# Side-chain swaps in a minibinder against a C-type lectin domain

The target was a C-type lectin domain-containing protein from Notothenioidei, and the starting design was a 64-residue minibinder.

Target sequence: MTTNWNELNVSRAQWSIDSYCLGNDDKKCQPCQKGWLLTEPSCYAYNNVQPPNRKTWEEAQEDCSGKNSDLAVAHNSEEKEAINTNSFGYRGFWIGLRVEDGEWKWVDGSDLTDSSWIAAPDPVDGRCAVFYKGKWVSMRCGEKRQWICQKKALSV

Starting design: SNRMFYNLEGMSEEELIKMEEYLKSMLKVAKALVRENPDIKEYAEVLKETIKEIKEKIEKIRSQ

The two are predicted to dock like this:
């Protein structure tokens, strides 16, 4: 006996949609999935995990990618404040900024435009940015930290 | 996998209207997510069919 392929696939599709629609609001779906916080126009997952589950920068980006997202980016002061809005940890969170070829670059490929946002911002290969108490700090990308994923909020 | 169709039996016009609005919201989410999971396309068709059925039931009630 084989499982009906359509029934199995519909169950997986329903699970995906339920993450936006099933919850305390029976009348409409939400712009962000369960566990993500809305700061328009984005949804943020603040992965405030215990030490055994902390990740290097690359592992954190892979985690975000598996959730159809990226490590958080900010191109202006409004977006920088959006990251800060629900930041509860004091241990520092990876964001989507690292040194590539001697320059700070966001995961979307754009350049960091205001280097004053990073304390001691000398762009050394192997350095990645950590968001800590409203400031960005340069750390070695191989350290294990908490991380913030970001994706676009849905229009619902 | 018995959860894909909502039971419309016995619903009032008001309940049907609310269900239609909810399913339309779910359909918007489904359409936005289809690139992430192609299997959502099939579920989106189920939602469209259910919405059509709801509209037909509302019309029957209103035509009584």

All structures and binding changes here came from computational modelling, not measurement.

The binder laid two helices against the target helix running from Arg12 to Cys21. On the first, Met26, Val29, Ala30 and Leu33 covered a largely hydrophobic patch including target Ile17, Tyr20 and Cys21, while Glu36 reached target Asn68 and Lys151. On the second, Glu42 and Tyr43 met target Val10.

## 1. Ala30Glu, Leu33Ile, Glu42Ala

Predicted affinity was far lower with these swaps, and no reliable pose emerged. Ala30 had rested on target Ile17, Leu33 on Ser16 and Tyr20, and Glu42 on Val10. A carboxylate beside Ile17 may have been costly, but the effects could not be separated.

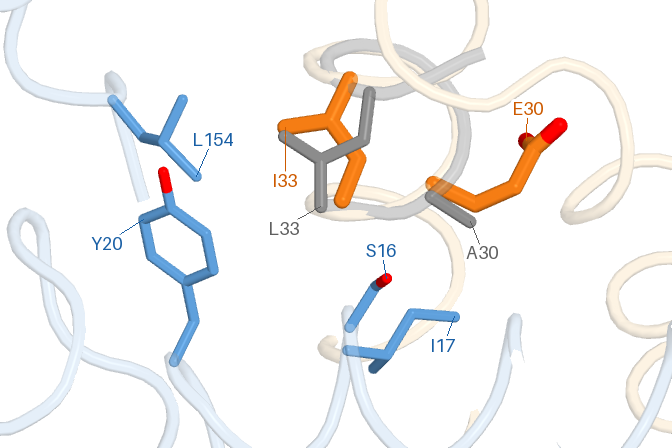
Leu33Ile and Ala30Glu near target Ser16, Ile17, Tyr20 and Leu154, with old side chains gray, new ones orange and target residues blue. Only one of the repeated predictions is pictured each time, with dashes for its possible hydrogen bonds; the discussion ignores those that don't recur across predictions.

## 2. Ala30Lys

Alone, Ala30Lys made the modelled interaction much weaker and left the binder's placement uncertain. Where a methyl group had fitted against target Ile17, a long, charged side chain probably lacked room.

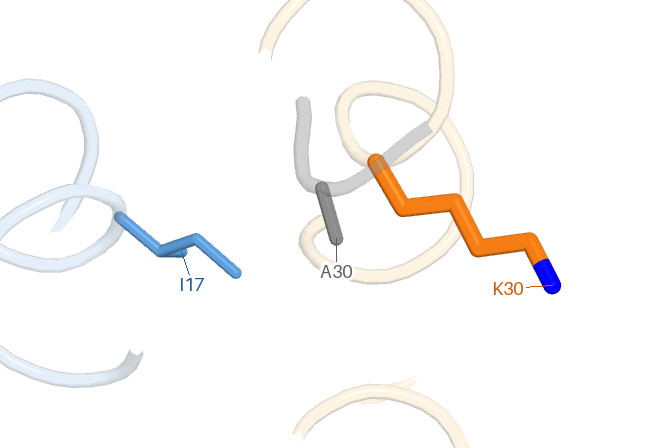
Ala30Lys beside target Ile17.

## 3. Tyr6Phe, Leu16Lys, Val46Glu

This variant outperformed the start in silico and became the working design. None of the old residues had held a steady target contact, and of the new ones only Glu46 did, hydrogen bonding to the backbone of target Arg12 and Ala13. Exposed amides at the start of a helix suit a carboxylate, making this a plausible contributor. The pose also shifted: binder Tyr43 gained a hydrogen bond to target Ser16, while Glu36 lost its salt bridge to target Lys151.

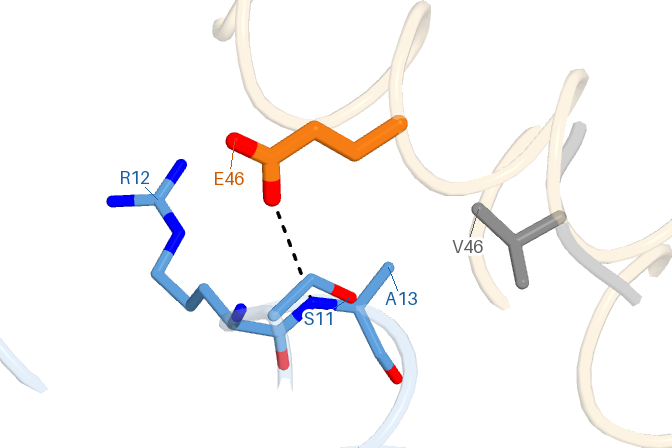
Val46Glu near target Ser11, Arg12 and Ala13, with the old binder laid onto the new pose.

## 4. Met26Ile, Leu33Ala, Tyr43Phe

The result was expected to be a much weaker binder, with no dependable pose. Met26 had covered target Ile17 and Cys21, and Leu33 had touched Ser16, Tyr20 and Leu154. Branching the first and shortening the second may have spoiled that fit, while phenylalanine lacked Tyr43's hydroxyl for bonding to target Ser16.

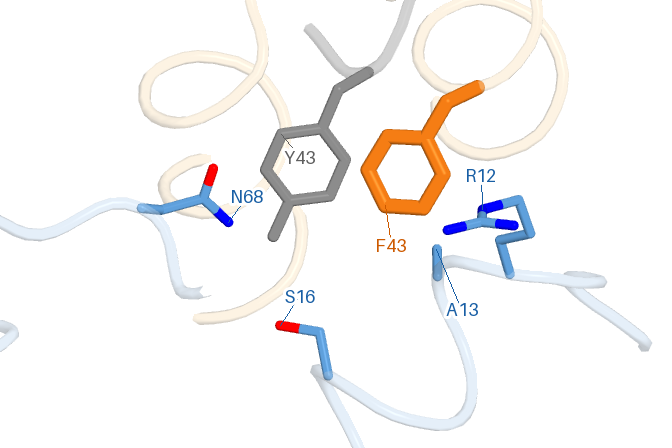
Tyr43Phe near target Arg12, Ala13, Ser16 and Asn68.

## 5. Tyr22Glu, Val29Trp, Glu46Asn

Predicted affinity fell sharply, and the complex could not be modelled with confidence. Val29 had nestled against target Tyr20, Cys21 and Cys29, where tryptophan was probably too bulky. The other swaps replaced Tyr22 and Glu46, both hydrogen bonded to the target backbone.

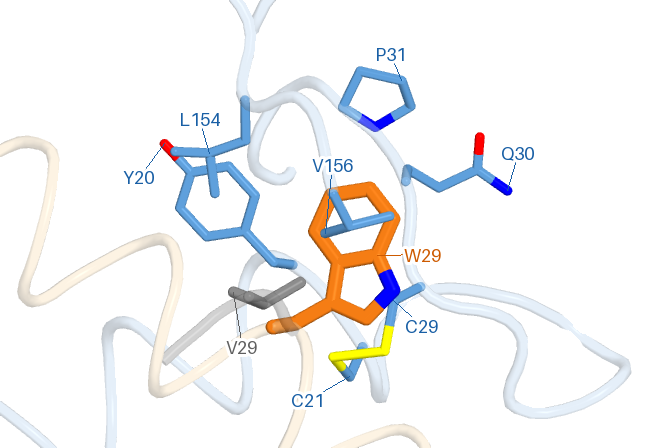
Val29Trp among target Tyr20, Cys21, Cys29 and Leu154.

## 6. Ala30Thr

With only Ala30Thr, the binder underperformed badly in silico and found no convincing pose. Threonine is neutral and only modestly larger than alanine, which suggested very little spare space against target Ile17.

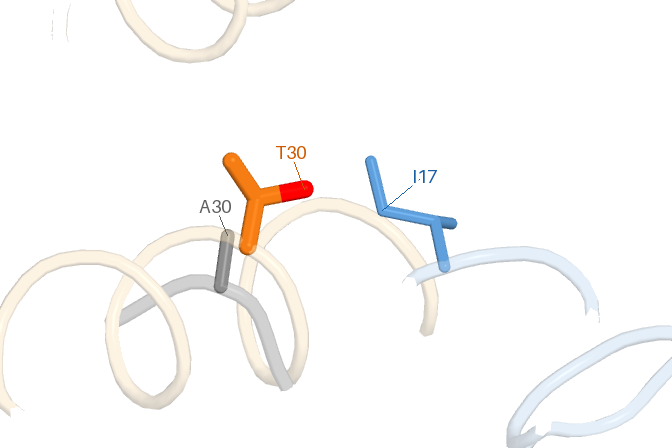
Ala30Thr beside target Ile17.

## 7. Val29Ile, Tyr43Ser, Glu46Gln

The modelled interaction got weaker. In a shifted pose, Ile29 kept target Tyr20 and Cys29 but traded Cys21 for Leu154. Ser43 made none of the tyrosine's contacts, and neutral Gln46 only grazed target Arg12 and Ala13. New bonds to the target's Ser155 backbone apparently could not offset the second helix's losses.

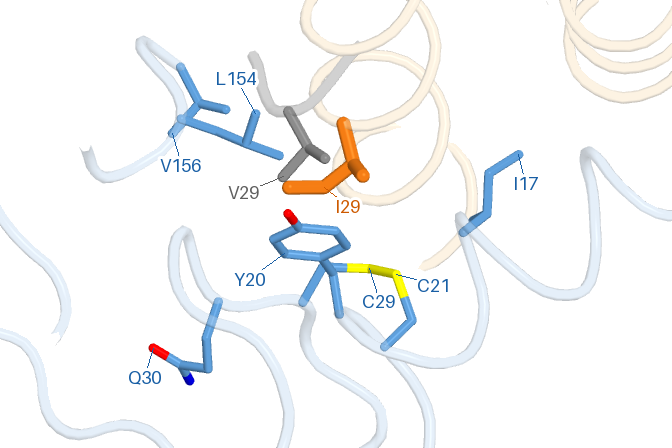
Val29Ile near target Tyr20, Cys21, Cys29 and Leu154.

## 8. Ser1Gly, Ala30Met, Glu46Arg

Together these gave far lower predicted affinity and no trustworthy pose. Ser1 had made no lasting target contact. Methionine likely crowded target Ile17 despite being hydrophobic, and arginine could not accept the backbone hydrogen bonds that Glu46 had.

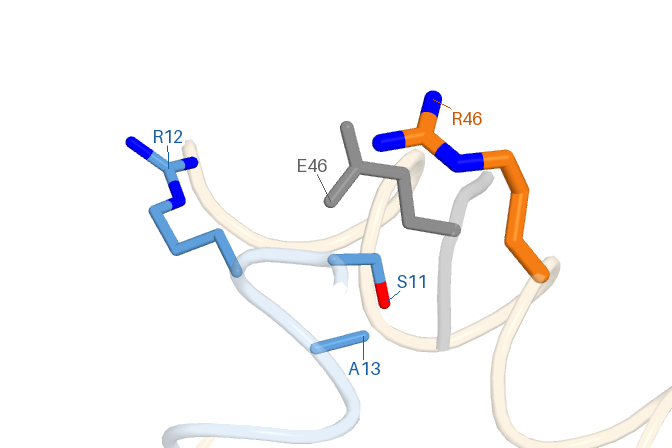
Glu46Arg near target Ser11, Arg12 and Ala13, with the variant laid onto the earlier design's pose.

## 9. Leu33Tyr, Glu36Tyr, Glu46His

This combination was expected to be a weaker binder. As the pose moved, Tyr33 hydrogen bonded to target Tyr20 and Lys151 but gave up Leu154. Tyr36 lay against target Asn68, replacing Glu36's salt bridge to Lys152, and His46 held no steady contact. The new polar bonds seemingly did not repay these losses.

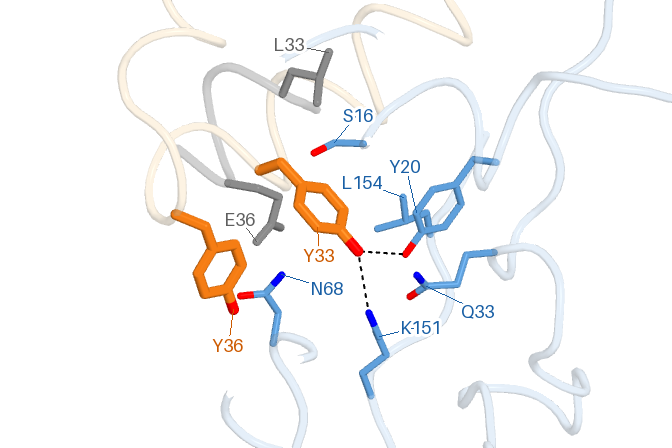
Leu33Tyr and Glu36Tyr near target Tyr20, Asn68, Lys151 and Leu154, with the old binder laid onto the new pose.

## 10. Met26Leu, Glu36Asn, Glu46Lys

In silico, this variant underperformed the working design. The pose shifted, though Leu26 preserved methionine's contacts with target Ile17 and Cys21. Asn36 lost the salt bridge to target Lys152, and Lys46 merely brushed Ala13. A positive charge at the start of the target helix was probably a poor substitute for glutamate.

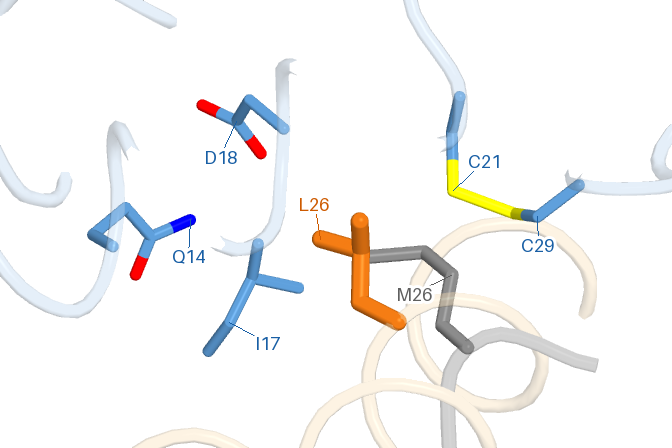
Met26Leu near target Ile17, Cys21 and Cys29.

## 11. Phe5Lys, Glu36Ala, Ile40Asp

Predicted affinity was higher, and all three swaps joined the working design. Position 5 had no steady target contact before or after, and Ala36 gave up the salt bridge to target Lys152. Ile40 had scarcely reached target Arg12 and Asn68, whereas Asp40 formed a salt bridge with the former and a hydrogen bond with the latter. Binder Asn37 also bonded to Asn68. This polar network was the likeliest, though unisolated, source of the gain.

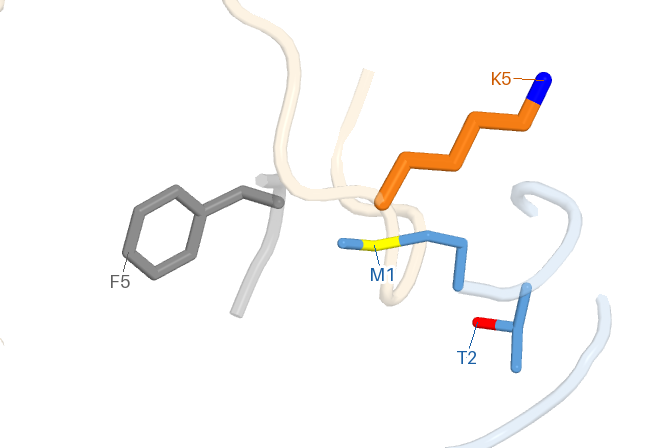
Phe5Lys with target Met1 and Thr2.

## 12. Thr50Ile

Thr50Ile left predicted affinity essentially unchanged and was not kept. Threonine had touched target Ile17, and isoleucine added Ala13 and Gln14. Binder Met26 meanwhile lost Ile17, so the extra bulk may simply have redistributed the packing.

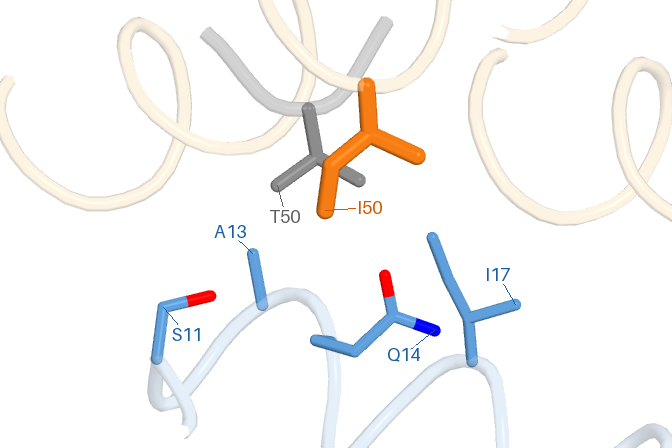
Thr50Ile near target Ala13, Gln14 and Ile17.

## 13. Leu33Val

The modelled interaction became much weaker with this single swap. Valine still touched target Tyr20 and Leu154, although binder Val29 lost target Ile17. The contacts hardly explained so large a drop; a shorter, beta-branched residue may have filled the space less well or strained the helix.

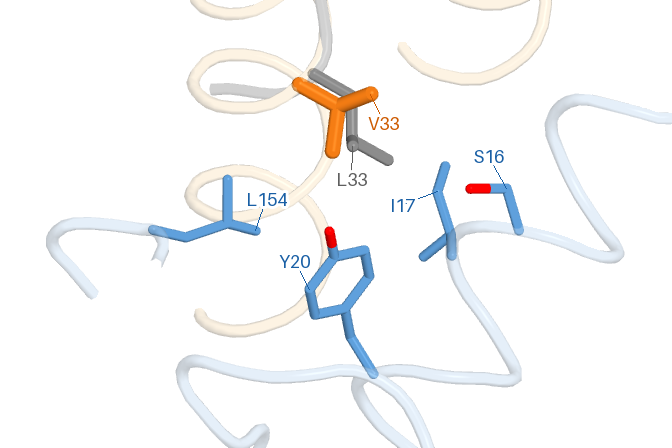
Leu33Val near target Ile17, Tyr20 and Leu154.

## 14. Tyr22Leu

Tyr22Leu was expected to make a stronger binder and entered the working design. Tyrosine had hydrogen bonded to the target's Cys21 backbone and leaned on Lys27, while leucine only skimmed that area. However, binder Met4 and Met26 now packed against the target's own Leu22, and binder Ser25 against target Cys29. Removing the ring perhaps let these neighbours settle closer.

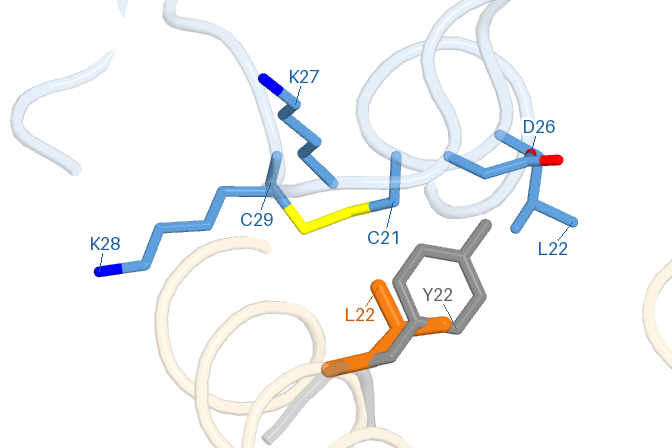
Tyr22Leu near target Cys21, Leu22, Lys27 and Cys29.

## 15. Ser25Asp, Leu33Val, Asp40Glu

These swaps lowered predicted affinity. Asp25 stayed on target Cys29, and Val33 on Tyr20 and Leu154. Glu40 kept aspartate's charge but lost the salt bridge to target Arg12 and the hydrogen bond to Asn68, suggesting that length mattered. Binder Glu46 paired with Arg12 instead. Leu33Val, already costly alone, may have shared the blame.

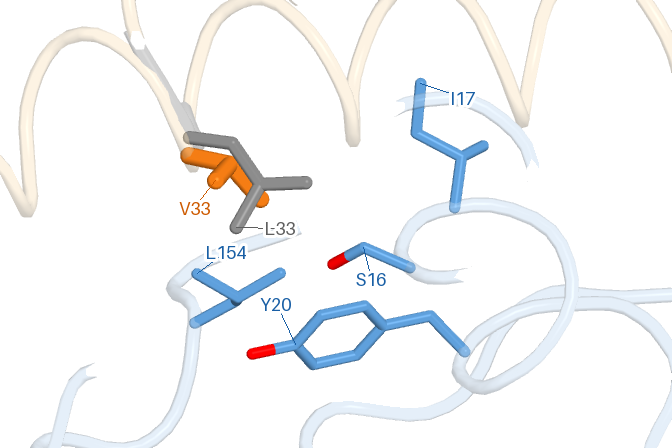
Leu33Val near target Ser16, Tyr20 and Leu154.

## 16. Asn2Leu, Arg3Tyr, Leu22Tyr

Here the binder underperformed in silico. Leu2 made only glancing contact with target Asp18, and Tyr3 exchanged arginine's salt bridge to Asp18 for packing on Gln14. Restored Tyr22 met target Cys21 and Lys27, while binder Met4 and Met26 lost target Leu22, consistent with the ring hindering its neighbours.

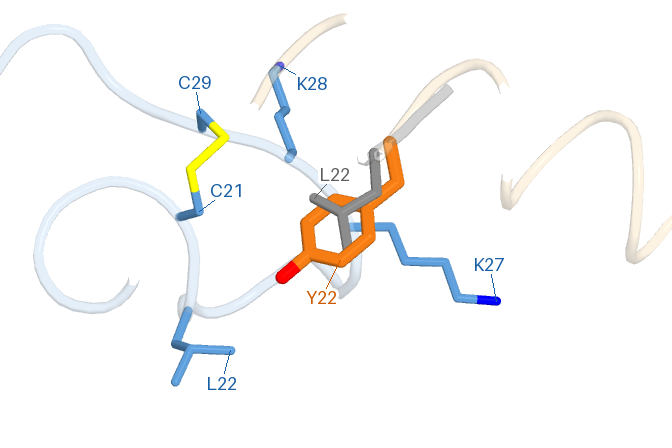
Leu22Tyr near target Cys21, Leu22 and Lys27.

## 17. Asn37Asp, Asp40Ile, Glu46Ile

Predicted affinity dropped steeply, with no credible pose. Asn37 and Asp40 had bonded to target Asn68, Asp40 also to Arg12, and Glu46 to the Arg12 and Ala13 backbone. Isoleucine side chains can form no such bonds, so this polar anchor was probably dismantled.

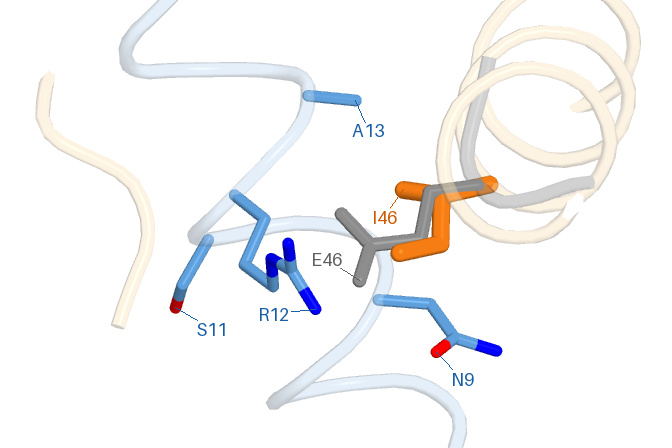
Glu46Ile near target Ser11, Arg12 and Ala13.

## The resulting design

The best design was variant 14, carrying Phe5Lys, Tyr6Phe, Leu16Lys, Tyr22Leu, Glu36Ala, Ile40Asp and Val46Glu. Its predicted affinity was far higher than the start's, and its interface was modelled with confidence.

Final design: SNRMKFNLEGMSEEEKIKMEELLKSMLKVAKALVRANPDDKEYAEELKETIKEIKEKIEKIRSQ

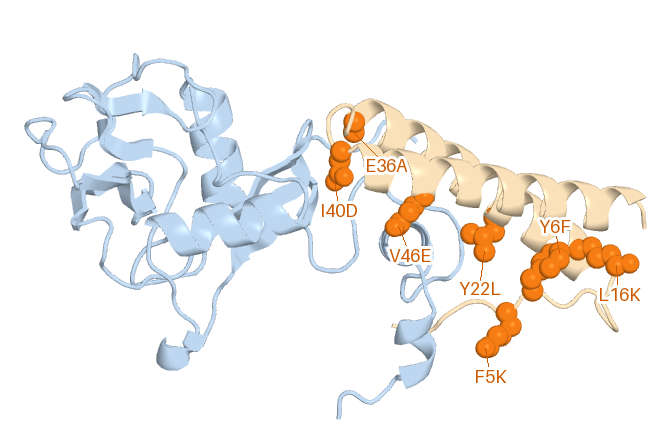
The whole final complex, with the target pale blue, the binder pale orange and side chains that differ from the start as orange spheres.

## What this target wants from a binder

The predictions favored a closely fitted hydrophobic core over target Ile17, Tyr20, Cys21 and Leu154, built from binder Met26, Val29, Ala30 and Leu33. The clearest evidence came from single swaps: alanine was preferred at 30, leucine over valine at 33, and leucine over tyrosine at 22.

Beside that core, they favored precisely placed polar groups, though this evidence came from combined swaps. Binder Glu46 met the backbone at the start of the target helix, Asp40 and Asn37 engaged the target's Arg12 and Asn68 site, Tyr43 bonded to target Ser16, and Arg3 paired with target Asp18.

The changes to avoid were enlarging position 30, shortening 33 and removing the carboxylate at 46, and probably also putting tryptophan at 29 or lengthening 40. Extra hydrophobic contact at 50 brought no predicted benefit.